Researcher: How does a minibinder hold on to a site that mixes a proline-rich loop, aromatic rings and charged side chains? That is the problem posed by our target, a glyoxalase-like domain-containing protein from Actinomycetes.

The target sequence, possibly one domain of the protein, is: MAAVRHFQVTFDCADPEQVAQFWCAVLGYVVPPPPPGFDTWADFDRNLPQELQGSMFACQDPSGLGPRLFFQRVPEAKTVKNRVHLDVRVGEGLVGLERVEALEAECARLVALGAVRVRLIPADGIDESFIVMQDVEGNEFCLD

The starting binder is: RNLREALEELLAGKPTQEERNEAIENITDEEFVELKRLIERDFKVTDEQSAKLNRKAVTKILSTFAFALESMPPKKAEKKVEKFVKKLLQ

Here is the predicted structure of the unmutated complex.
Amino acid sequence: MAAVRHFQVTFDCADPEQVAQFWCAVLGYVVPPPPPGFDTWADFDRNLPQELQGSMFACQDPSGLGPRLFFQRVPEAKTVKNRVHLDVRVGEGLVGLERVEALEAECARLVALGAVRVRLIPADGIDESFIVMQDVEGNEFCLD
Amino acid sequence: RNLREALEELLAGKPTQEERNEAIENITDEEFVELKRLIERDFKVTDEQSAKLNRKAVTKILSTFAFALESMPPKKAEKKVEKFVKKLLQ
Repeated sequence: MAAVRHFQVTFDCADPEQVAQFWCAVLGYVVPPPPPGFDTWADFDRNLPQELQGSMFACQDPSGLGPRLFFQRVPEAKTVKNRVHLDVRVGEGLVGLERVEALEAECARLVALGAVRVRLIPADGIDESFIVMQDVEGNEFCLD
Repeated sequence: RNLREALEELLAGKPTQEERNEAIENITDEEFVELKRLIERDFKVTDEQSAKLNRKAVTKILSTFAFALESMPPKKAEKKVEKFVKKLLQ
């Protein structure tokens, strides 16, 4: 039987902790406990060489089922749209007005947390509606 | 075998982060001695630095290396851990 492989999603970003906290709010993910030997994540970070401090952060599905998200600081700013994005299953199982209402409610919550609403794509007879958004650093994603 | 391979063996069969963390926290006296020896060899630790390489220091090195290996390619992880070890044992 062919094995299903696990994977991680990595975000290049300017502020790893900020982006990680945003995606915790989006996904219900949590910051994992600090690595053994450290009392807190601040303790871990403080013990890294100076060039590595603030350069990495992670969040994960508390159930262990979803992929871990890793965030790494890079010097380059985002200048064009991303070629990969996440679809966040907010409206799963919902159709019509009820779906739009659920998507818009979640969109409003995330905008209050620093996301940008880009546009609603209405249902077209084949696909149901979804909302295109950008995270706190402009990474595109969809509420689906 | 090197430190990365020994760490991978220690964590084999432990799919969750909680289980992997427990494996690192609960290394036996025999495992500690072997892991300390590998750290000393792989990072060319001096006798003075070796005296600072107690069980807590070994735990910090292993957990930092495990975190790095889950996050980045092995060569990059080894380079970052080497810098961490030098700072830790200065």

Modeller: Binder helices 2 and 5 meet the target loop around P36. Helix 5 continues past the target's W41, F44 and F70 to its R68, while helix 6 lies along the target stretch from R46 to L52. All structures and outcomes here are computed predictions, untested by experiment.

Researcher: Call the best design so far the baseline. What does S71W do in the first trial?

Modeller: It is predicted to be harmful. On helix 5, the serine hydrogen-bonds to target R68 and rests against target F70. Tryptophan may be too bulky there, but the variant has no reliable modelled placement from which to read new contacts.

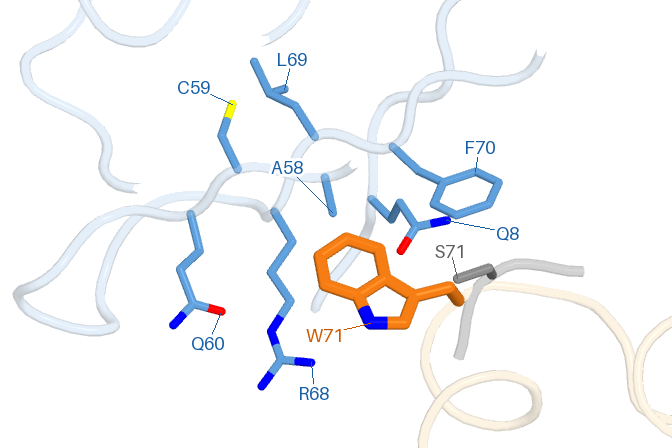
S71W near target R68 and F70, with the old side chain gray, the new one orange and target residues blue. Dashes in these pictures mark polar contacts in a single prediction; a bond that most other predictions lack is treated as absent in the text.

Researcher: What about N21F, on helix 2?

Modeller: Predicted affinity is about unchanged, so the baseline stays. Asparagine touches target P36, and phenylalanine reaches P35 too. Elsewhere, binder F67 trades target M56 for P35, and binder I24 leaves P36. The gains and losses may cancel.

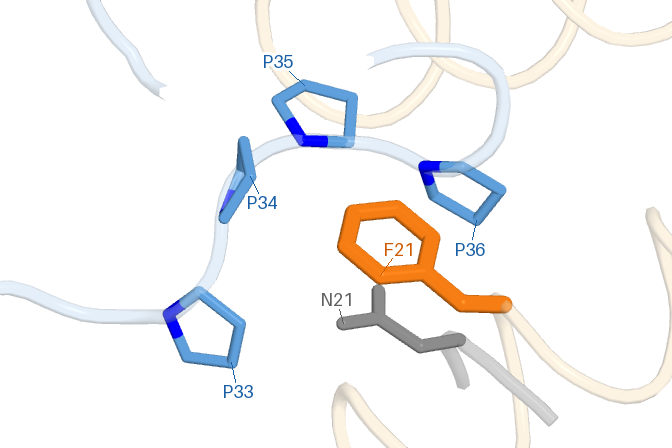
N21F beside the target prolines P33 to P36.

Researcher: And K60H, on helix 5?

Modeller: It comes out far behind in the prediction. Lysine lies against target G37 and F38. A shorter, stiffer histidine may be unable to follow that surface, although this variant's position is too uncertain to tell.

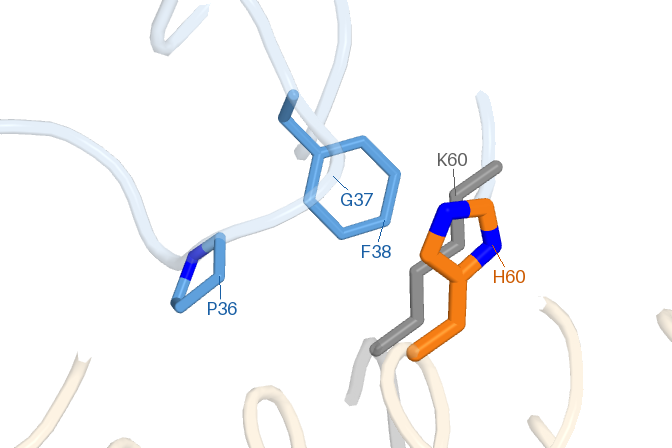
K60H with target P36, G37 and F38.

Researcher: How does S71D fare?

Modeller: Predicted affinity decreases. An acid might seem a natural partner for target R68, with which the serine shares a hydrogen bond, but no dependable bound arrangement emerges to explain the result. The starting design remains the baseline.

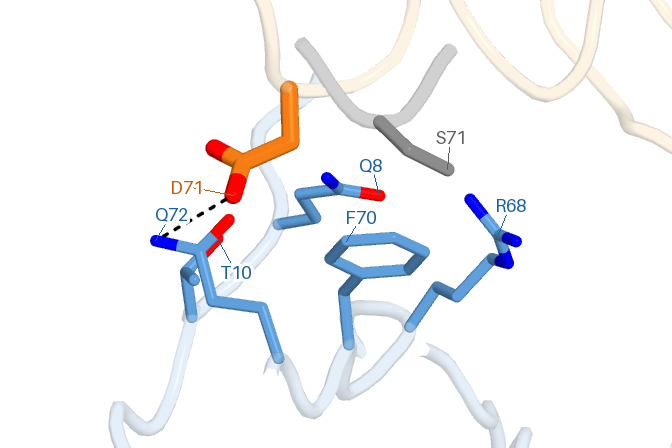
S71D among target Q8, R68, F70 and Q72.

Researcher: What happens with T59I, also on helix 5?

Modeller: The modelled interaction gets much stronger, and I59 is carried forward. Both residues contact target P36, but isoleucine keeps threonine's branched shape while replacing its hydroxyl with hydrocarbon, which probably suits the nonpolar proline ring. Binder E70 also gains packing against target R68, while binder I24 loses P36 and binder K83 loses its salt bridge to target E51.

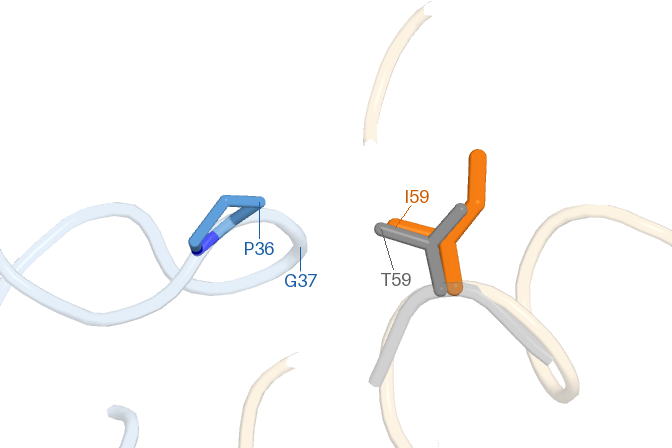
T59I next to target P36 and G37.

Researcher: On that baseline, what does F84L do on helix 6?

Modeller: It is predicted to be very harmful. Phenylalanine sits against target F38 and N47, whereas leucine only grazes N47 and P49. Binder K80 picks up target M56, and binder E70 loses its packing on target R68. The ring's reach and broad face seem to matter here.

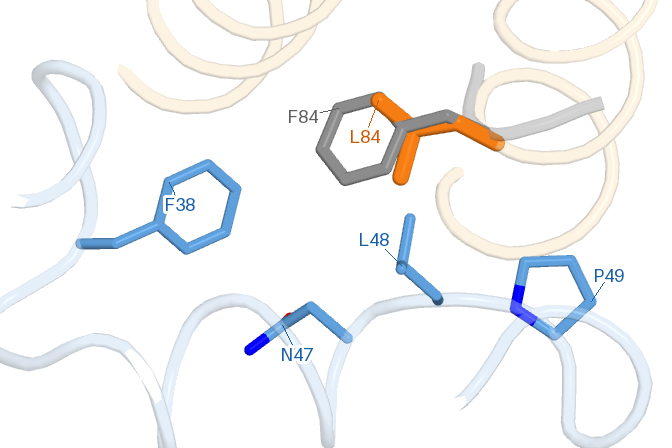
F84L with target F38, N47, L48 and P49.

Researcher: And E70Y, on helix 5?

Modeller: The mutation is predicted to be harmless but no improvement, so it is not kept. Glutamate both rests against target R68 and forms a salt bridge with it. Tyrosine retains only the packing, and binder F67 loses target M56. A ring against the arginine may make up for the missing charge pair.

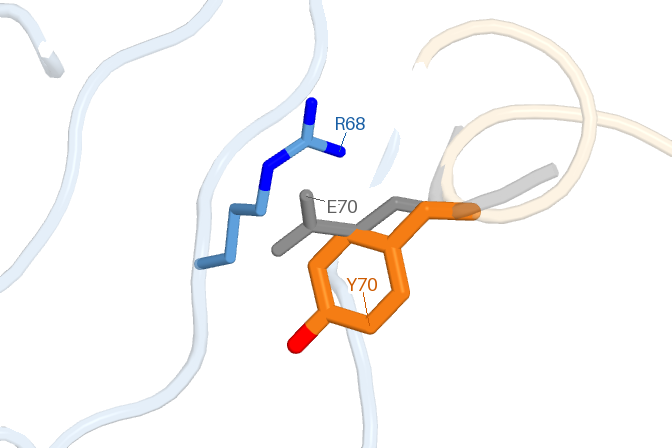
E70Y beside target R68.

Researcher: Back on helix 2, how does E25F do?

Modeller: Predicted affinity decreases sharply. Glutamate and phenylalanine both touch target P36, so the contacts do not explain the drop. Being near a proline is evidently no guarantee that a position suits a hydrophobic residue.

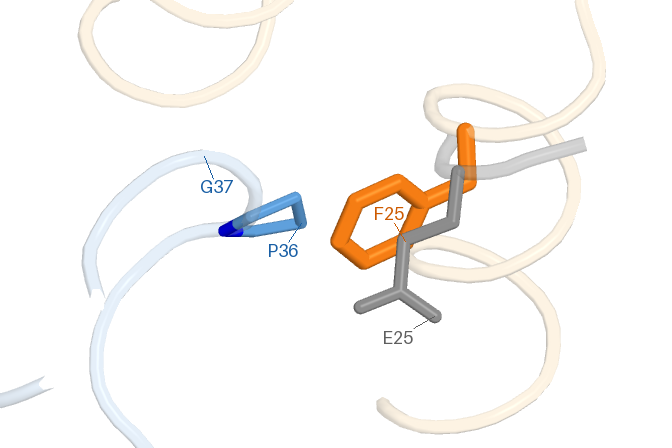
E25F near target P36 and G37.

Researcher: What about E25R at the same position?

Modeller: It comes out ahead in the prediction and joins I59 in the baseline. The contact is again with target P36, with no new partner. Perhaps this position prefers a flexible chain with a polar tip, and a positive tip over a negative one.

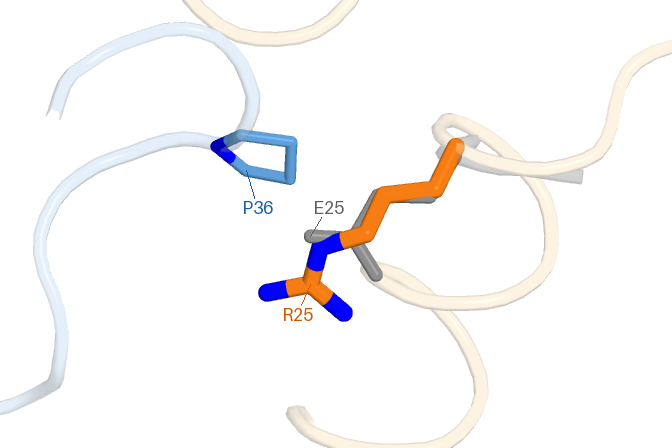
E25R alongside target P36.

Researcher: What does L35F do, on binder helix 3?

Modeller: It comes out level in the prediction, and leucine stays. Neither side chain makes lasting contact with the target, which probably explains the indifference.

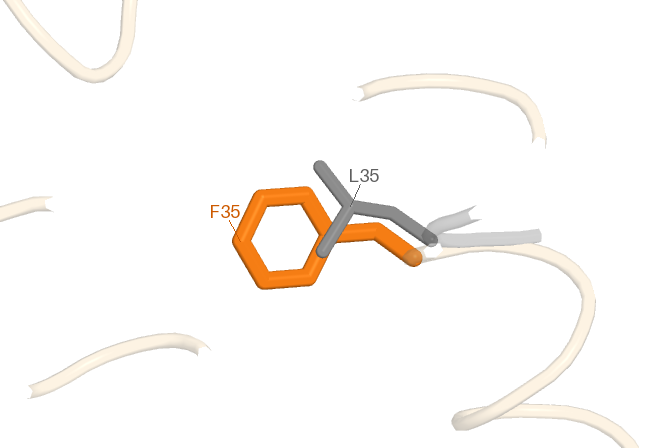
L35F in the binder, with no target residue near enough to draw.

Researcher: And S63R, on helix 5?

Modeller: The modelled interaction gets much weaker. Serine nestles against target P35 and P36 and hydrogen-bonds to the P36 backbone. The arginine variant cannot be placed with confidence, but a small hydroxyl group plausibly allows a close approach that a long, charged side chain would obstruct.

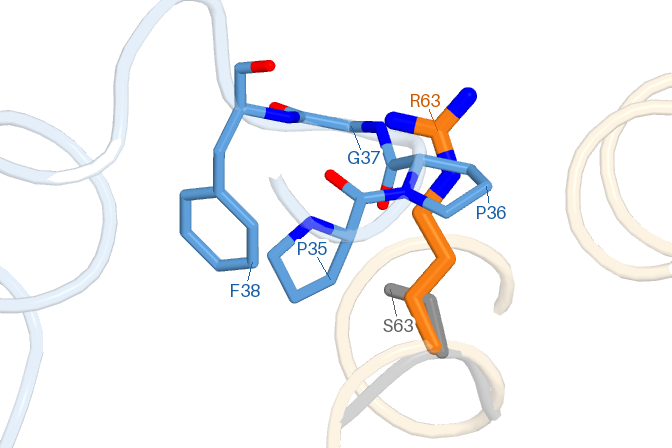
S63R overlaid on the earlier design's pose, with target P35 to F38.

Researcher: How does I59L compare with the baseline?

Modeller: It falls far behind in the prediction. Leucine still touches target P36, but the binder shifts. Its S63 stops packing against target P35 and P36, and its T64 leaves target F44. New contacts, from binder I24 to target P36 and from binder K56 to target G37 and D39, the latter a salt bridge, do not compensate. Branching next to the backbone, shared by threonine and isoleucine, may help seat this helix.

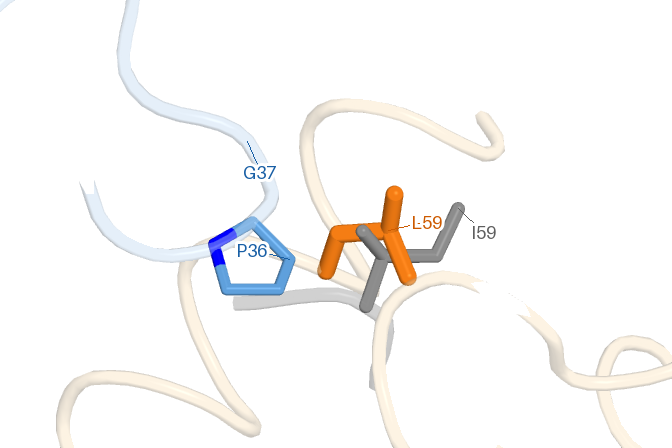
I59L beside target P36 and G37.

Researcher: What does S71D do now that I59 and R25 are present?

Modeller: Predicted affinity decreases greatly. In this baseline, serine hydrogen-bonds to target R68, touches target F70 and bonds through its own backbone to target Q8. Aspartate keeps the latter two contacts and forms a salt bridge with R68, but binder E70 loses its packing on that arginine. The two acids may compete, or removing water from the new charge may cost more than the bridge returns.

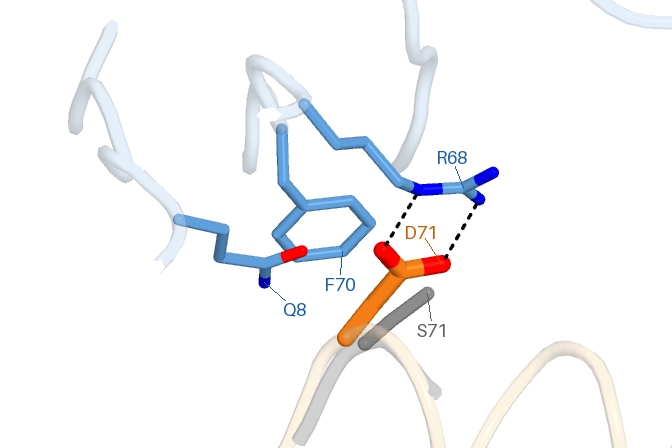
S71D with target Q8, R68 and F70.

Researcher: What about T64Y, on helix 5?

Modeller: This mutation is predicted to be strongly harmful. Threonine contacts target F44, while tyrosine instead reaches target N47 and L48 and hydrogen-bonds to the N47 backbone. Binder I24 regains target P36, but binder S71 loses its bonds to target Q8 and R68, and binder E70 its packing on R68. The larger ring may lever the helix away from those partners.

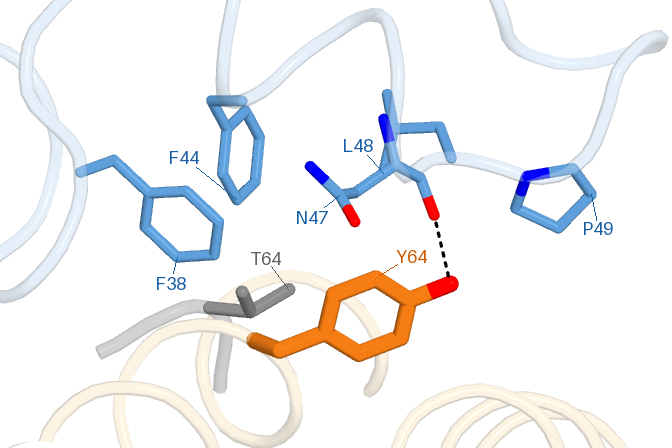
T64Y among target F38, F44, N47 and L48.

Researcher: And N21G, on helix 2?

Modeller: The modelled interaction becomes far weaker. Asparagine leans on target P36, which glycine hardly reaches. Since phenylalanine is tolerated in the earlier trial, having a side chain may matter more than its identity. Glycine could also loosen the helix.

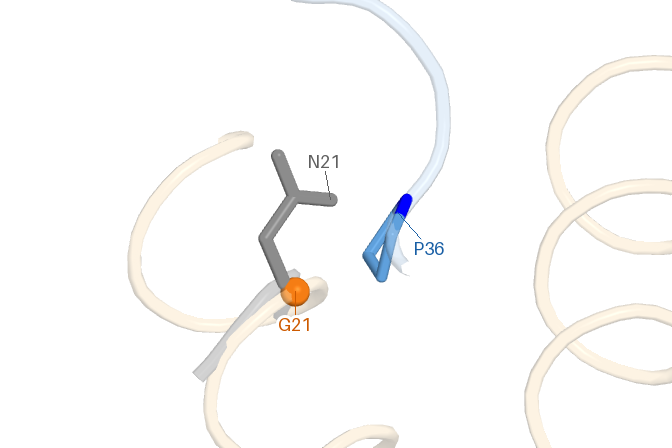
N21G next to target P36.

Researcher: How does K80I fare, on helix 6?

Modeller: Predicted affinity increases, and I80 enters the baseline. Both side chains lie against target L52, and a fully nonpolar residue is probably the better neighbor for that leucine. The gain comes despite binder K87 losing contact with target P49.

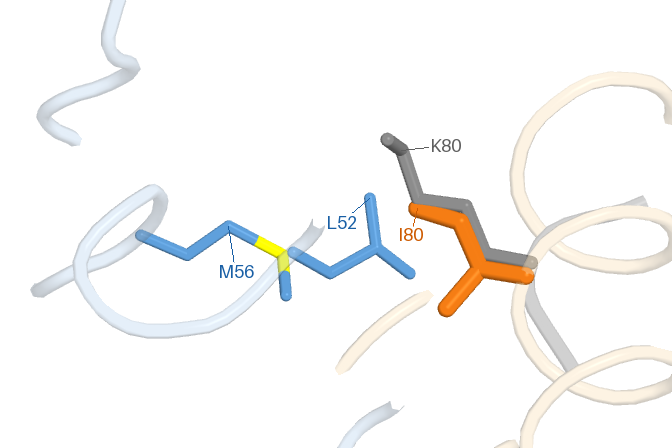
K80I with target L52 and M56.

Researcher: What does S71E do on that baseline?

Modeller: It comes out far behind in the prediction, so serine stays. Glutamate still hydrogen-bonds to target Q8 and touches target F70, and it forms a salt bridge with target R68. Binder K83 gains target P49, but binder E70 and K87 lose packing on target R68 and L48 respectively, and binder K76 loses its hydrogen bond to target Q72. Together with tryptophan and aspartate, this suggests a position suited to a small, neutral residue.

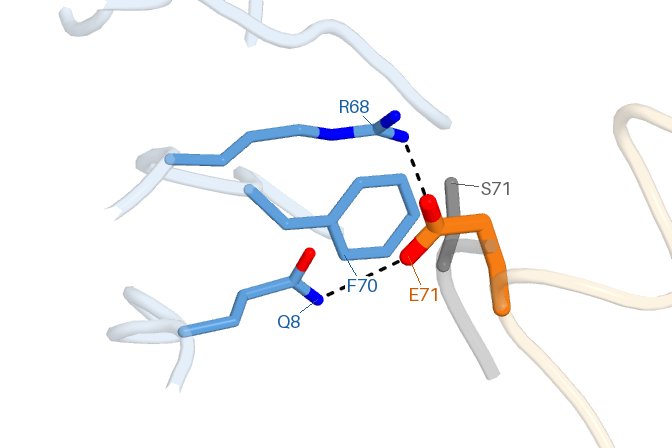
S71E near target Q8, R68 and F70.

Researcher: Which design is best overall?

Modeller: The one carrying E25R+T59I+K80I. It comes out far ahead of the start in the prediction, with a confidently modelled interface.

Its sequence is: RNLREALEELLAGKPTQEERNEAIRNITDEEFVELKRLIERDFKVTDEQSAKLNRKAVIKILSTFAFALESMPPKKAEKIVEKFVKKLLQ

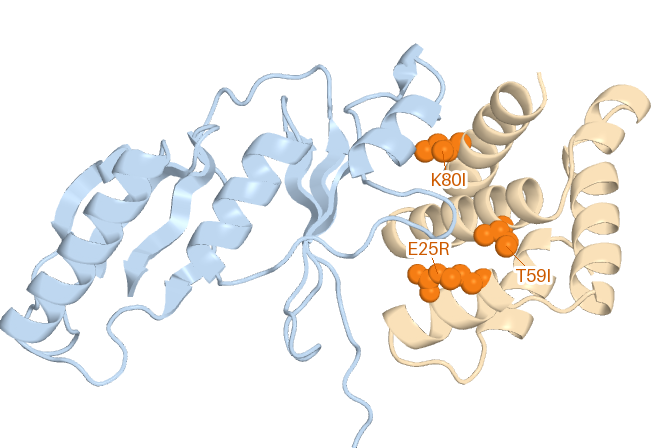
The whole final complex, with the target pale blue, the binder pale orange and the side chains of E25R+T59I+K80I as orange spheres.

Researcher: So what does this target want from a binder?

Modeller: Around target P36, the predictions favor a close fit: isoleucine at binder position 59, a small serine at 63 to bond with the loop backbone, arginine at 25 and more than glycine at 21. Binder K60 and F84 cover target F38, and binder T64 and F67 meet target F44, although F67 is never varied.

Near target R68, they favor a neutral serine at binder position 71, with glutamate or tyrosine at 70. Against target L52, they prefer nonpolar isoleucine to lysine at binder position 80.

On the binder, they disfavor bulky replacements at 63, 64 and 71, acids at 71, phenylalanine at 25, histidine at 60, and leucine at 59 or 84. The predicted gains come from changing the chemistry of existing contacts, while a new salt bridge or hydrogen bond can accompany a worse overall fit.